# Mutating a nanobody against a TIGR03086 family protein

Our target was a TIGR03086 family metal-binding protein from Actinomycetes: MNSTISSRYRRLSQQLSAAVDDLPTEAWNAPTPCEGWTVRDVLQHIVDTQRDFLGRHVDLEPATGEVRRDWENVRTLAQSVLADERGATSFEGFFGPTTIAEVVDRFYGMDLLVHRWDIARGAGTTAHQRLDDTDAAHYLEAARSHGDTLRMDGICGPEVPAPVDATTGERLLAFLGRDPRS

Here is the starting nanobody, numbered sequentially along its chain: QVQLVESGGGLVQAGGSLRLSCAASGFTGDYDLDGWYRQAPGKQRELVAAITDDGSTIYGDSVKGRFTISRGNAKNTVYLQMNSLSVEDTAVYYCARGDGTYYPYYYSQDDLYWGQGTQVTVSS

Structure prediction before any mutation:
């Protein structure tokens, strides 16, 4: 049995790939809830940040420059790392001792969930806008366990009020500065 | 030449307070955070507190509620107010500054600029 982290990454990355595969051609240039960022820009961000992190720890092939192929390549690499002993590689992280798997799950896994919503809102693809309650709860609890709010990657706004009847996914989005019903 | 210089360490009785200061000089570009770390004998260095360029703060679990990080004017000085000290707080305390890369929260400690450290010793 692969770790819970590996299984979660597989599920989240498959959901993002499905959302990307469903994009209409014209949607790639559509604006998203991330101010100033198109659908293409959001996916490029996901690729770039994971490549930057993973490249500090493992060898990378050069990026192709085509964002869909680069996404599939980086998610395949990440899944491979999480499935073997490399995921347990320890290093001195920003918050103290940590592992590649813990960082990927905590930060890059959350990006897969939240940015899938950003892409789906930008593209108008309703089928991909639902955030799984269990995954949303995991990331909301993880963010709170720091005890402080940190700005995510500069494309998140300040926390906004959640709707009174918000789902867990909507609460996570609101915590990260997104209006889930705008 | 960039430099971070800690001051304010010393010997203090349990239950007491200390205020550490970090003077930053030679930094001409943008940066993303300032932080305090500590290293007790035989332990790995751990985050005590950090403050981002927009003023958000993070605290390690063992110091939350007792320690406060703050920044002086013009981003040249960073402070750590330490209250309700115990012997477990005995360590060398290091000031650290990020290099202006957008994602400081994912980096290893090797990516930070470091001061030389100041000793804090808490006696029972």
């Amino acid at each position: 049995m692969n770790s819970t982290i590996s299984s979660r990454y597989r599920r989240l990355s498959q959901q993002l790939s499905a959302a990307v595969d469903d994009l209409p051609t014209e949607a790639w240039n559509a604006p998203t809830p991330c101010e100033g960022w198109t659908v293409r820009d959001v996916l490029q961000h996901i690729v770039d940040t994971q490549r930057d992190f993973l490249g500090r720890h493992v060898d990378l092939e050069p990026a192709t420059g085509e964002v869909r192929r680069d996404w599939e390549n980086v998610r395949t690499l990440a899944q491979s790392v999480l499935a073997d002993e490399r995921g347990a590689t320890s290093f001195e992280g920003f918050f103290g001792p940590t592992t590649i798997a813990e960082v990927v799950d905590r930060f890059y896994g959350m990006d897969l969930l939240v940015h899938r919503w950003d892409i789906a809102r930008g593209a108008g693809t309703t089928a991909h806008q639902r955030l799984d309650d269990t995954d949303a709860a995991h990331y909301l609890e993880a963010a709170r366990s720091h005890g402080d709010t940190l700005r995510m990657d500069g494309i998140c706004g300040p926390e906004v009020p959640a709707p009174v009847d918000a789902t867990t996914g909507e609460r996570l989005l609101a915590f990260l500065g997104r209006d889930p019903r705008s | 030449q960039v430099q971070l210089v800690e001051s304010g360490g010393g010997l203090v009785q349990a239950g007491g307070s200390l205020r550490l200061s970090c003077a930053a000089s030679g930094f001409t570009g943008d940066y993303d955070l300032d932080g305090w770390y500590r290293q007790a004998p035989g332990k790995q260095r751990e985050l005590v507190a950090a403050i981002t360029d927009d003023g958000s703060t993070i605290y390690g679990d063992s110091v939350k509620g007792r320690f406060t990080i703050s920044r002086g004017n013009a981003k040249n000085t960073v402070y750590l107010q330490m209250n309700s000290l115990s012997v477990e707080d005995t360590a060398v305390y290091y000031c650290a500054r990020g290099d202006g890369t957008y994602y400081p929260y994912y980096y290893s400690q090797d990516d930070l600029y470091w001061g030389q450290g100041t000793q804090v010793t808490v006696s029972s």

Every structure and outcome that follows was computed from predicted interfaces, not measured.

## Leu33Ile/Tyr103Arg

The first design changed binder Leu33 in CDR1 and Tyr103 in CDR3, whose contacts were unknown because the starting nanobody could not be placed reliably. Applied to that start, the mutations were predicted to be binding-neutral. Placement remained uncertain, and the start stayed the running best.

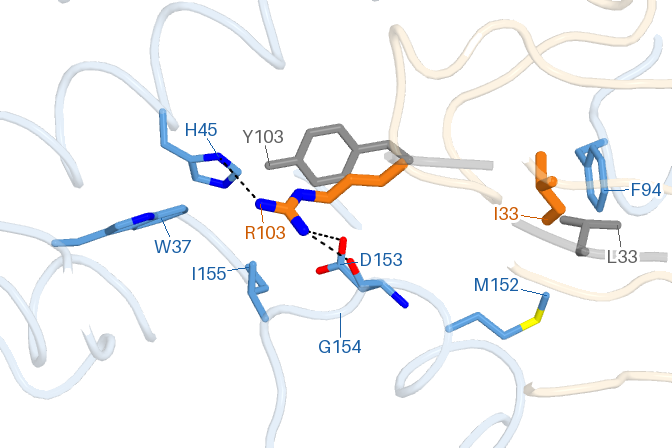
Leu33Ile and Tyr103Arg, old side chains gray and new ones orange, with target His45, Phe94 and Asp153 in blue. Each close-up shows one of several predicted models, with close polar atoms joined by dashes; the text follows the consensus of the predictions, so the two can differ.

## Ile58Ala/Pro104Ala

Next, alanine replaced binder Ile58 in CDR2 and Pro104 in CDR3, again without known contacts. Following these mutations, the nanobody was predicted to bind more tightly, and it became the running best. Now there was a credible pose: Ala58 rested against target Thr149 and Leu150, while Ala104 grazed target Phe94. Less bulk or a freer loop may have let it settle.

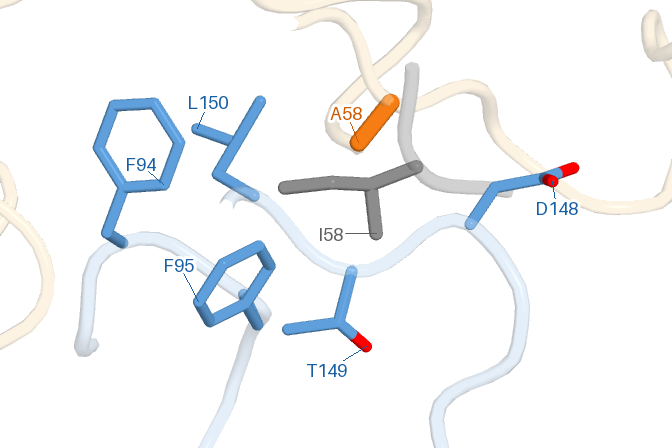
Ile58Ala with target Asp148, Thr149 and Leu150.

## Ala50Trp/Ala58Arg

Here two CDR2 alanines grew: Ala50, which touched target Phe94, and Ala58, beside target Thr149 and Leu150. The predicted consequence was greatly weakened binding. No reliable pose remained, perhaps because these close-fitting sites lacked room for one or both replacements.

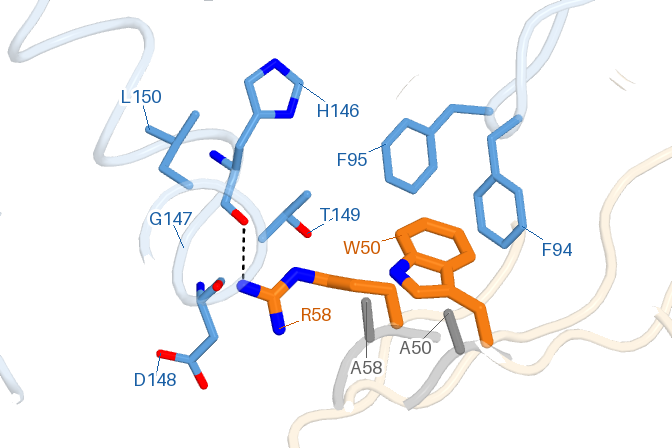
Ala50Trp and Ala58Arg with target Phe94, Thr149 and Leu150.

## Ser108Asp/Asp111Asn

In CDR3, Ser108 lay against target Phe91 and hydrogen-bonded to the target's Glu92 backbone, while Asp111 formed a salt bridge with target Arg56. With the negative charge moved from 111 to 108, the binder was expected to bind far less strongly. Its placement became uncertain. Losing the bridge, or bringing an acid near Glu92, could explain that.

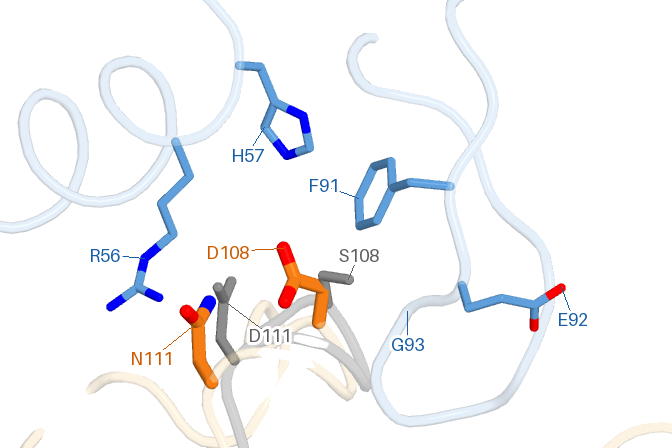
Ser108Asp and Asp111Asn with target Arg56, Phe91 and Glu92.

## Thr52Phe/Gln109Gly

Thr52 in CDR2 touched target Leu150, and Gln109 in CDR3 hydrogen-bonded to the target backbone at Glu92 and Gly93. Applied to the running best, these mutations strongly disfavored predicted binding. The pose was no longer dependable: phenylalanine may have crowded CDR2, or glycine loosened the backbone pairing.

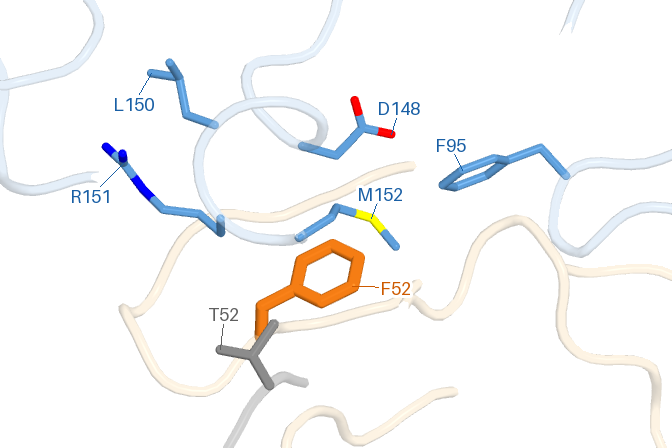
Thr52Phe with target Leu150, Arg151 and Met152.

## Leu33Ile/Tyr105Val/Tyr106Val

Binder Leu33 touched target Phe94. In CDR3, Tyr105 met target Phe95, Phe107 and Leu150, and Tyr106 met target Val103, Phe107 and Tyr108. After all three mutations, predicted binding was tighter, giving a new running best.

Ile33 added target Met152, Val105 took up target Val103 and Phe107, and Val106 faced target Asp52 and Arg56. Binder Ala104 and Tyr107 also settled against target Phe94, so the smaller valines may have helped reseat the loop.

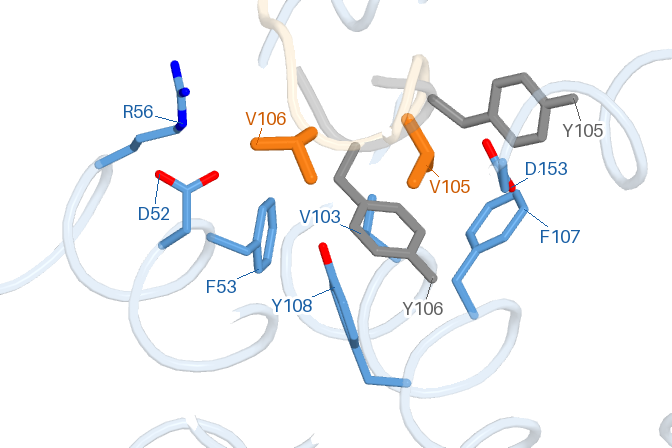
Tyr105Val and Tyr106Val with target Asp52, Arg56, Val103 and Phe107.

## Thr101Ser/Val106Asp

Both CDR3 residues faced target Asp52 and Arg56, Thr101 only lightly. The computed consequence of replacing them was preserved binding, so the running best stood. Ser101 stayed peripheral. Asp106 touched target Phe53 and hydrogen-bonded with target Arg56 and Tyr108, but repulsion from Asp52 may have offset those gains.

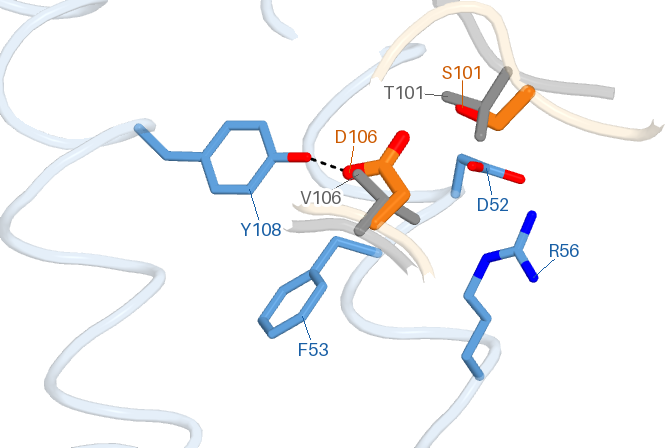
Thr101Ser and Val106Asp with target Asp52, Arg56 and Tyr108.

## Ile33Leu/Tyr103Trp

Binder Ile33 contacted target Phe94 and Met152, and binder Tyr103 lay against target His45, Thr49 and Asp153. With both mutated, the nanobody was predicted to bind about as strongly, and neither change was kept. Leu33 lost Met152. Trp103 traded a hydrogen bond to His45 for one to the Asp153 backbone while covering the same patch, suggesting either aromatic fitted.

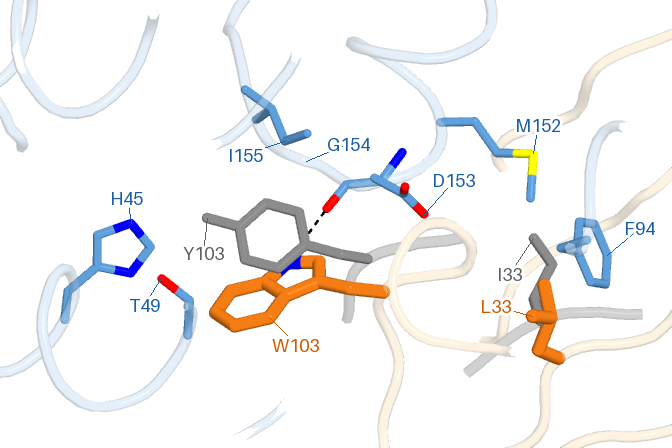
Ile33Leu and Tyr103Trp with target His45, Thr49, Phe94 and Asp153.

## Ser56Gln/Thr101Glu

Ser56 in CDR2 touched target Met152, while binder Thr101 just brushed target Asp52 and Arg56. Applied together, the mutations favored predicted binding and joined the running best. Gln56 kept Met152, and Glu101 formed a salt bridge with Arg56, plausibly outweighing its closeness to Asp52. Binder Val105 also gained contacts with target Phe95 and Asp153, so we cannot credit the bridge alone.

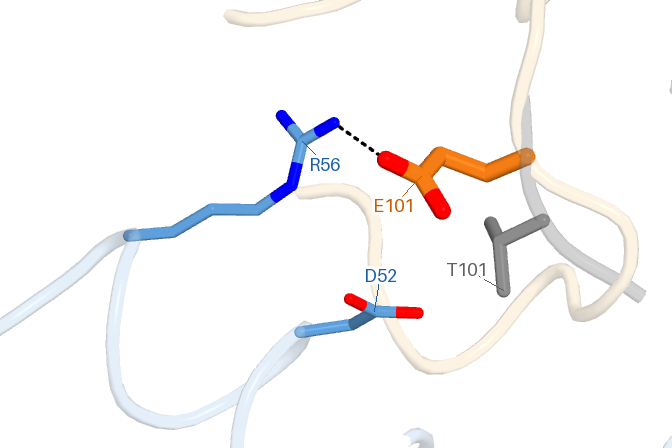
Thr101Glu with target Asp52 and Arg56.

## Asp34Glu/Ile51Glu/Ala58Leu

Asp34 in CDR1 grazed target Phe94. In CDR2, Ile51 grazed target Met152, and Ala58 sat against target Asp148 and Thr149. Following these mutations, the nanobody was expected to bind far less tightly. Neither glutamate held a steady contact, Leu58 moved to target Phe95 and Leu150, and binder Lys64 lost its salt bridge with target Asp148. Added bulk or charge may have displaced CDR2.

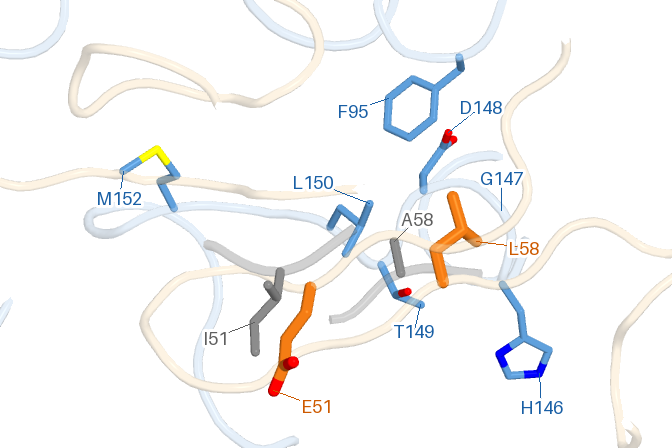
Ile51Glu and Ala58Leu with target Phe95, Asp148, Leu150 and Met152.

## Glu101Gln/Val106Trp

Back in CDR3, Glu101 paired with target Arg56, and Val106 touched target Asp52 and Arg56. The predicted consequence of these mutations was weakened binding. Trp106 kept both contacts and hydrogen-bonded to the Asp52 backbone, but Gln101 merely brushed Asp52. The missing salt bridge was a likely cause, though tryptophan's bulk may have contributed.

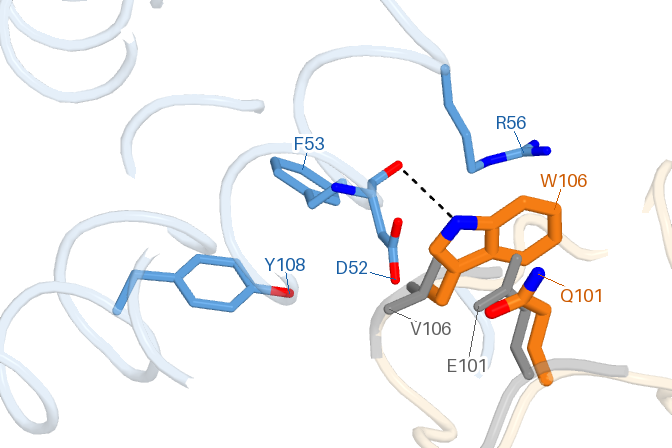
Glu101Gln and Val106Trp with target Asp52, Phe53 and Arg56.

## Tyr107Gln/Gln109His

Tyr107 and Gln109 in CDR3 lay against target Phe94 and Glu92 respectively, each paired backbone to backbone. With both replaced, the binder was predicted to bind much less strongly. No trustworthy pose emerged, suggesting that those backbone bonds relied on suitable side chains to position them.

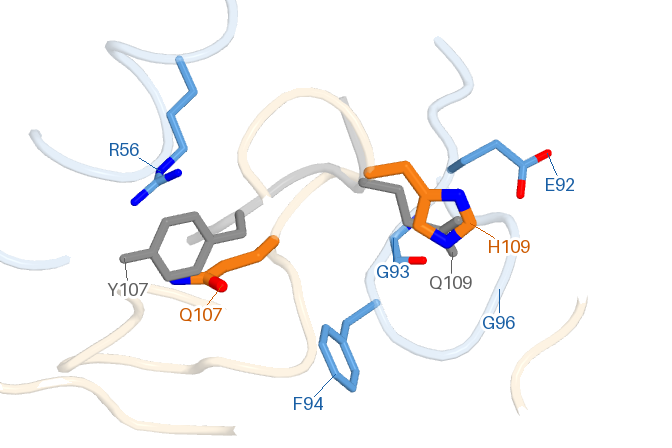
Tyr107Gln and Gln109His with target Glu92, Gly93 and Phe94.

## Ala104Pro/Val105Pro/Val106Tyr

Binder Ala104 and Val105 together covered target Phe94, Phe95 and Phe107, and their backbones hydrogen-bonded to target Asp153. Neighboring Val106 touched target Asp52 and Arg56. Applied to the running best, the mutations heavily disfavored modelled binding.

Pro104 lost steady contact, Pro105 kept Phe95 and Phe107, and Tyr106 swung to target Val103 and Phe107. Both Asp153 bonds disappeared, as did binder Glu101's salt bridge. Proline restricts the backbone and has no amide hydrogen to donate, which probably contributed.

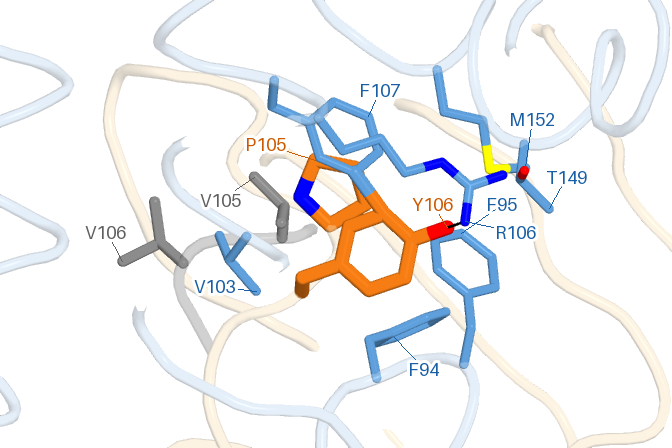
Val105Pro and Val106Tyr with target Phe95, Val103 and Phe107.

## Ala58His/Tyr103Lys/Val106Ile

On the binder, Ala58 met target Asp148 and Thr149; Tyr103 met target His45, Thr49 and Asp153; and Val106 met target Asp52 and Arg56. Following their mutation, predicted binding was far weaker.

The pose shifted. His58 reached target Phe95, Ile106 reached target Phe53 and Tyr108, and Lys103 formed a salt bridge with Asp153. Those gains apparently could not make up for leaving His45 and Thr49 and losing CDR2's hold on target Met152.

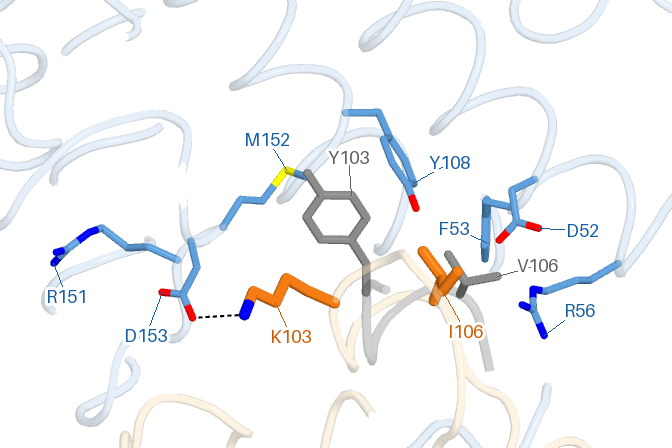
Tyr103Lys and Val106Ile with target Phe53, Arg56, Arg151 and Asp153.

## Val105Gly/Gln109Asp

Binder Val105 nestled against target Phe95, Phe107 and Asp153, while binder Gln109 hydrogen-bonded with target Glu92 and Gly93. The computed consequence of these mutations was sharply weakened binding. The nanobody could no longer be placed reliably. Glycine may have removed needed hydrophobic contact, and aspartate may have repelled Glu92.

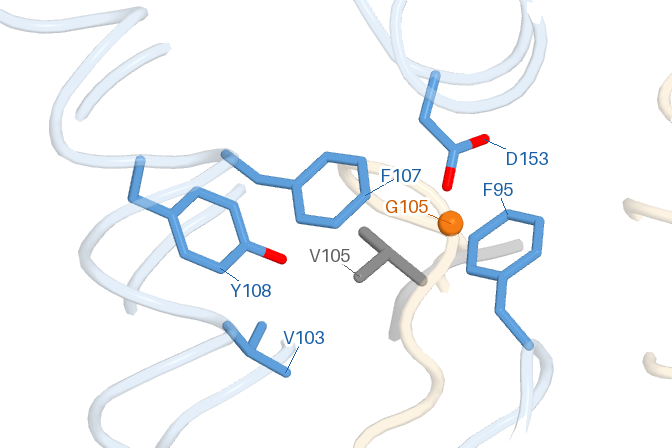
Val105Gly, laid onto the earlier design's pose, with target Phe95, Phe107 and Asp153.

## What this target wants from a binder

The best design carried Leu33Ile/Ser56Gln/Ile58Ala/Thr101Glu/Pro104Ala/Tyr105Val/Tyr106Val. It had a confidently modelled interface and was predicted to bind far better than the start.

Here is its sequence: QVQLVESGGGLVQAGGSLRLSCAASGFTGDYDIDGWYRQAPGKQRELVAAITDDGQTAYGDSVKGRFTISRGNAKNTVYLQMNSLSVEDTAVYYCARGDGEYYAVVYSQDDLYWGQGTQVTVSS

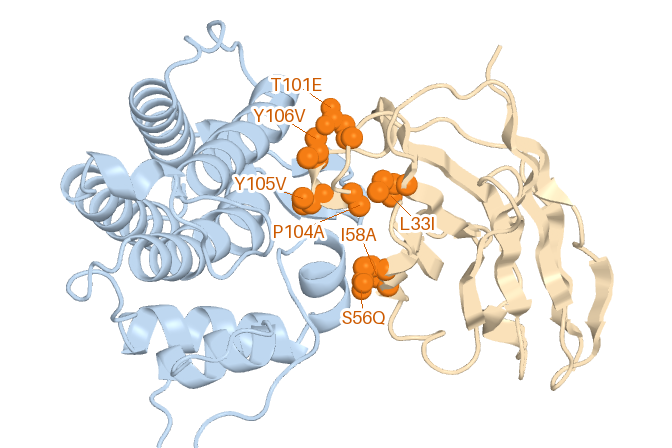
The final complex, target pale blue and binder pale orange, with side chains that differ from the start as orange spheres.

So what should we take away? The predictions favored hydrophobic cover for target Phe94, Phe95 and Phe107, supplied by binder Ile33, Leu47, Ala50, Ala104, Val105, Tyr107 and Leu112. They also favored CDR3 backbone hydrogen bonds, from Ala104 and Val105 to target Asp153, and from Tyr107 and Gln109 to target Phe94 and Glu92.

Around that core, the favored binder offered acids at 101 and 111 to target Arg56, Lys64 to target Asp148, an aromatic at 103 and a compact residue at 106. Its CDR2 kept small side chains at 50, 52 and 58 while staying against target Met152.

Because mutations always came in groups, the warnings are inferences. Still, the predictions argued against enlarging those small CDR2 residues, putting proline at 104 or 105, stripping the side chain from 105, or disturbing the binder's stretch from Tyr107 to Gln109.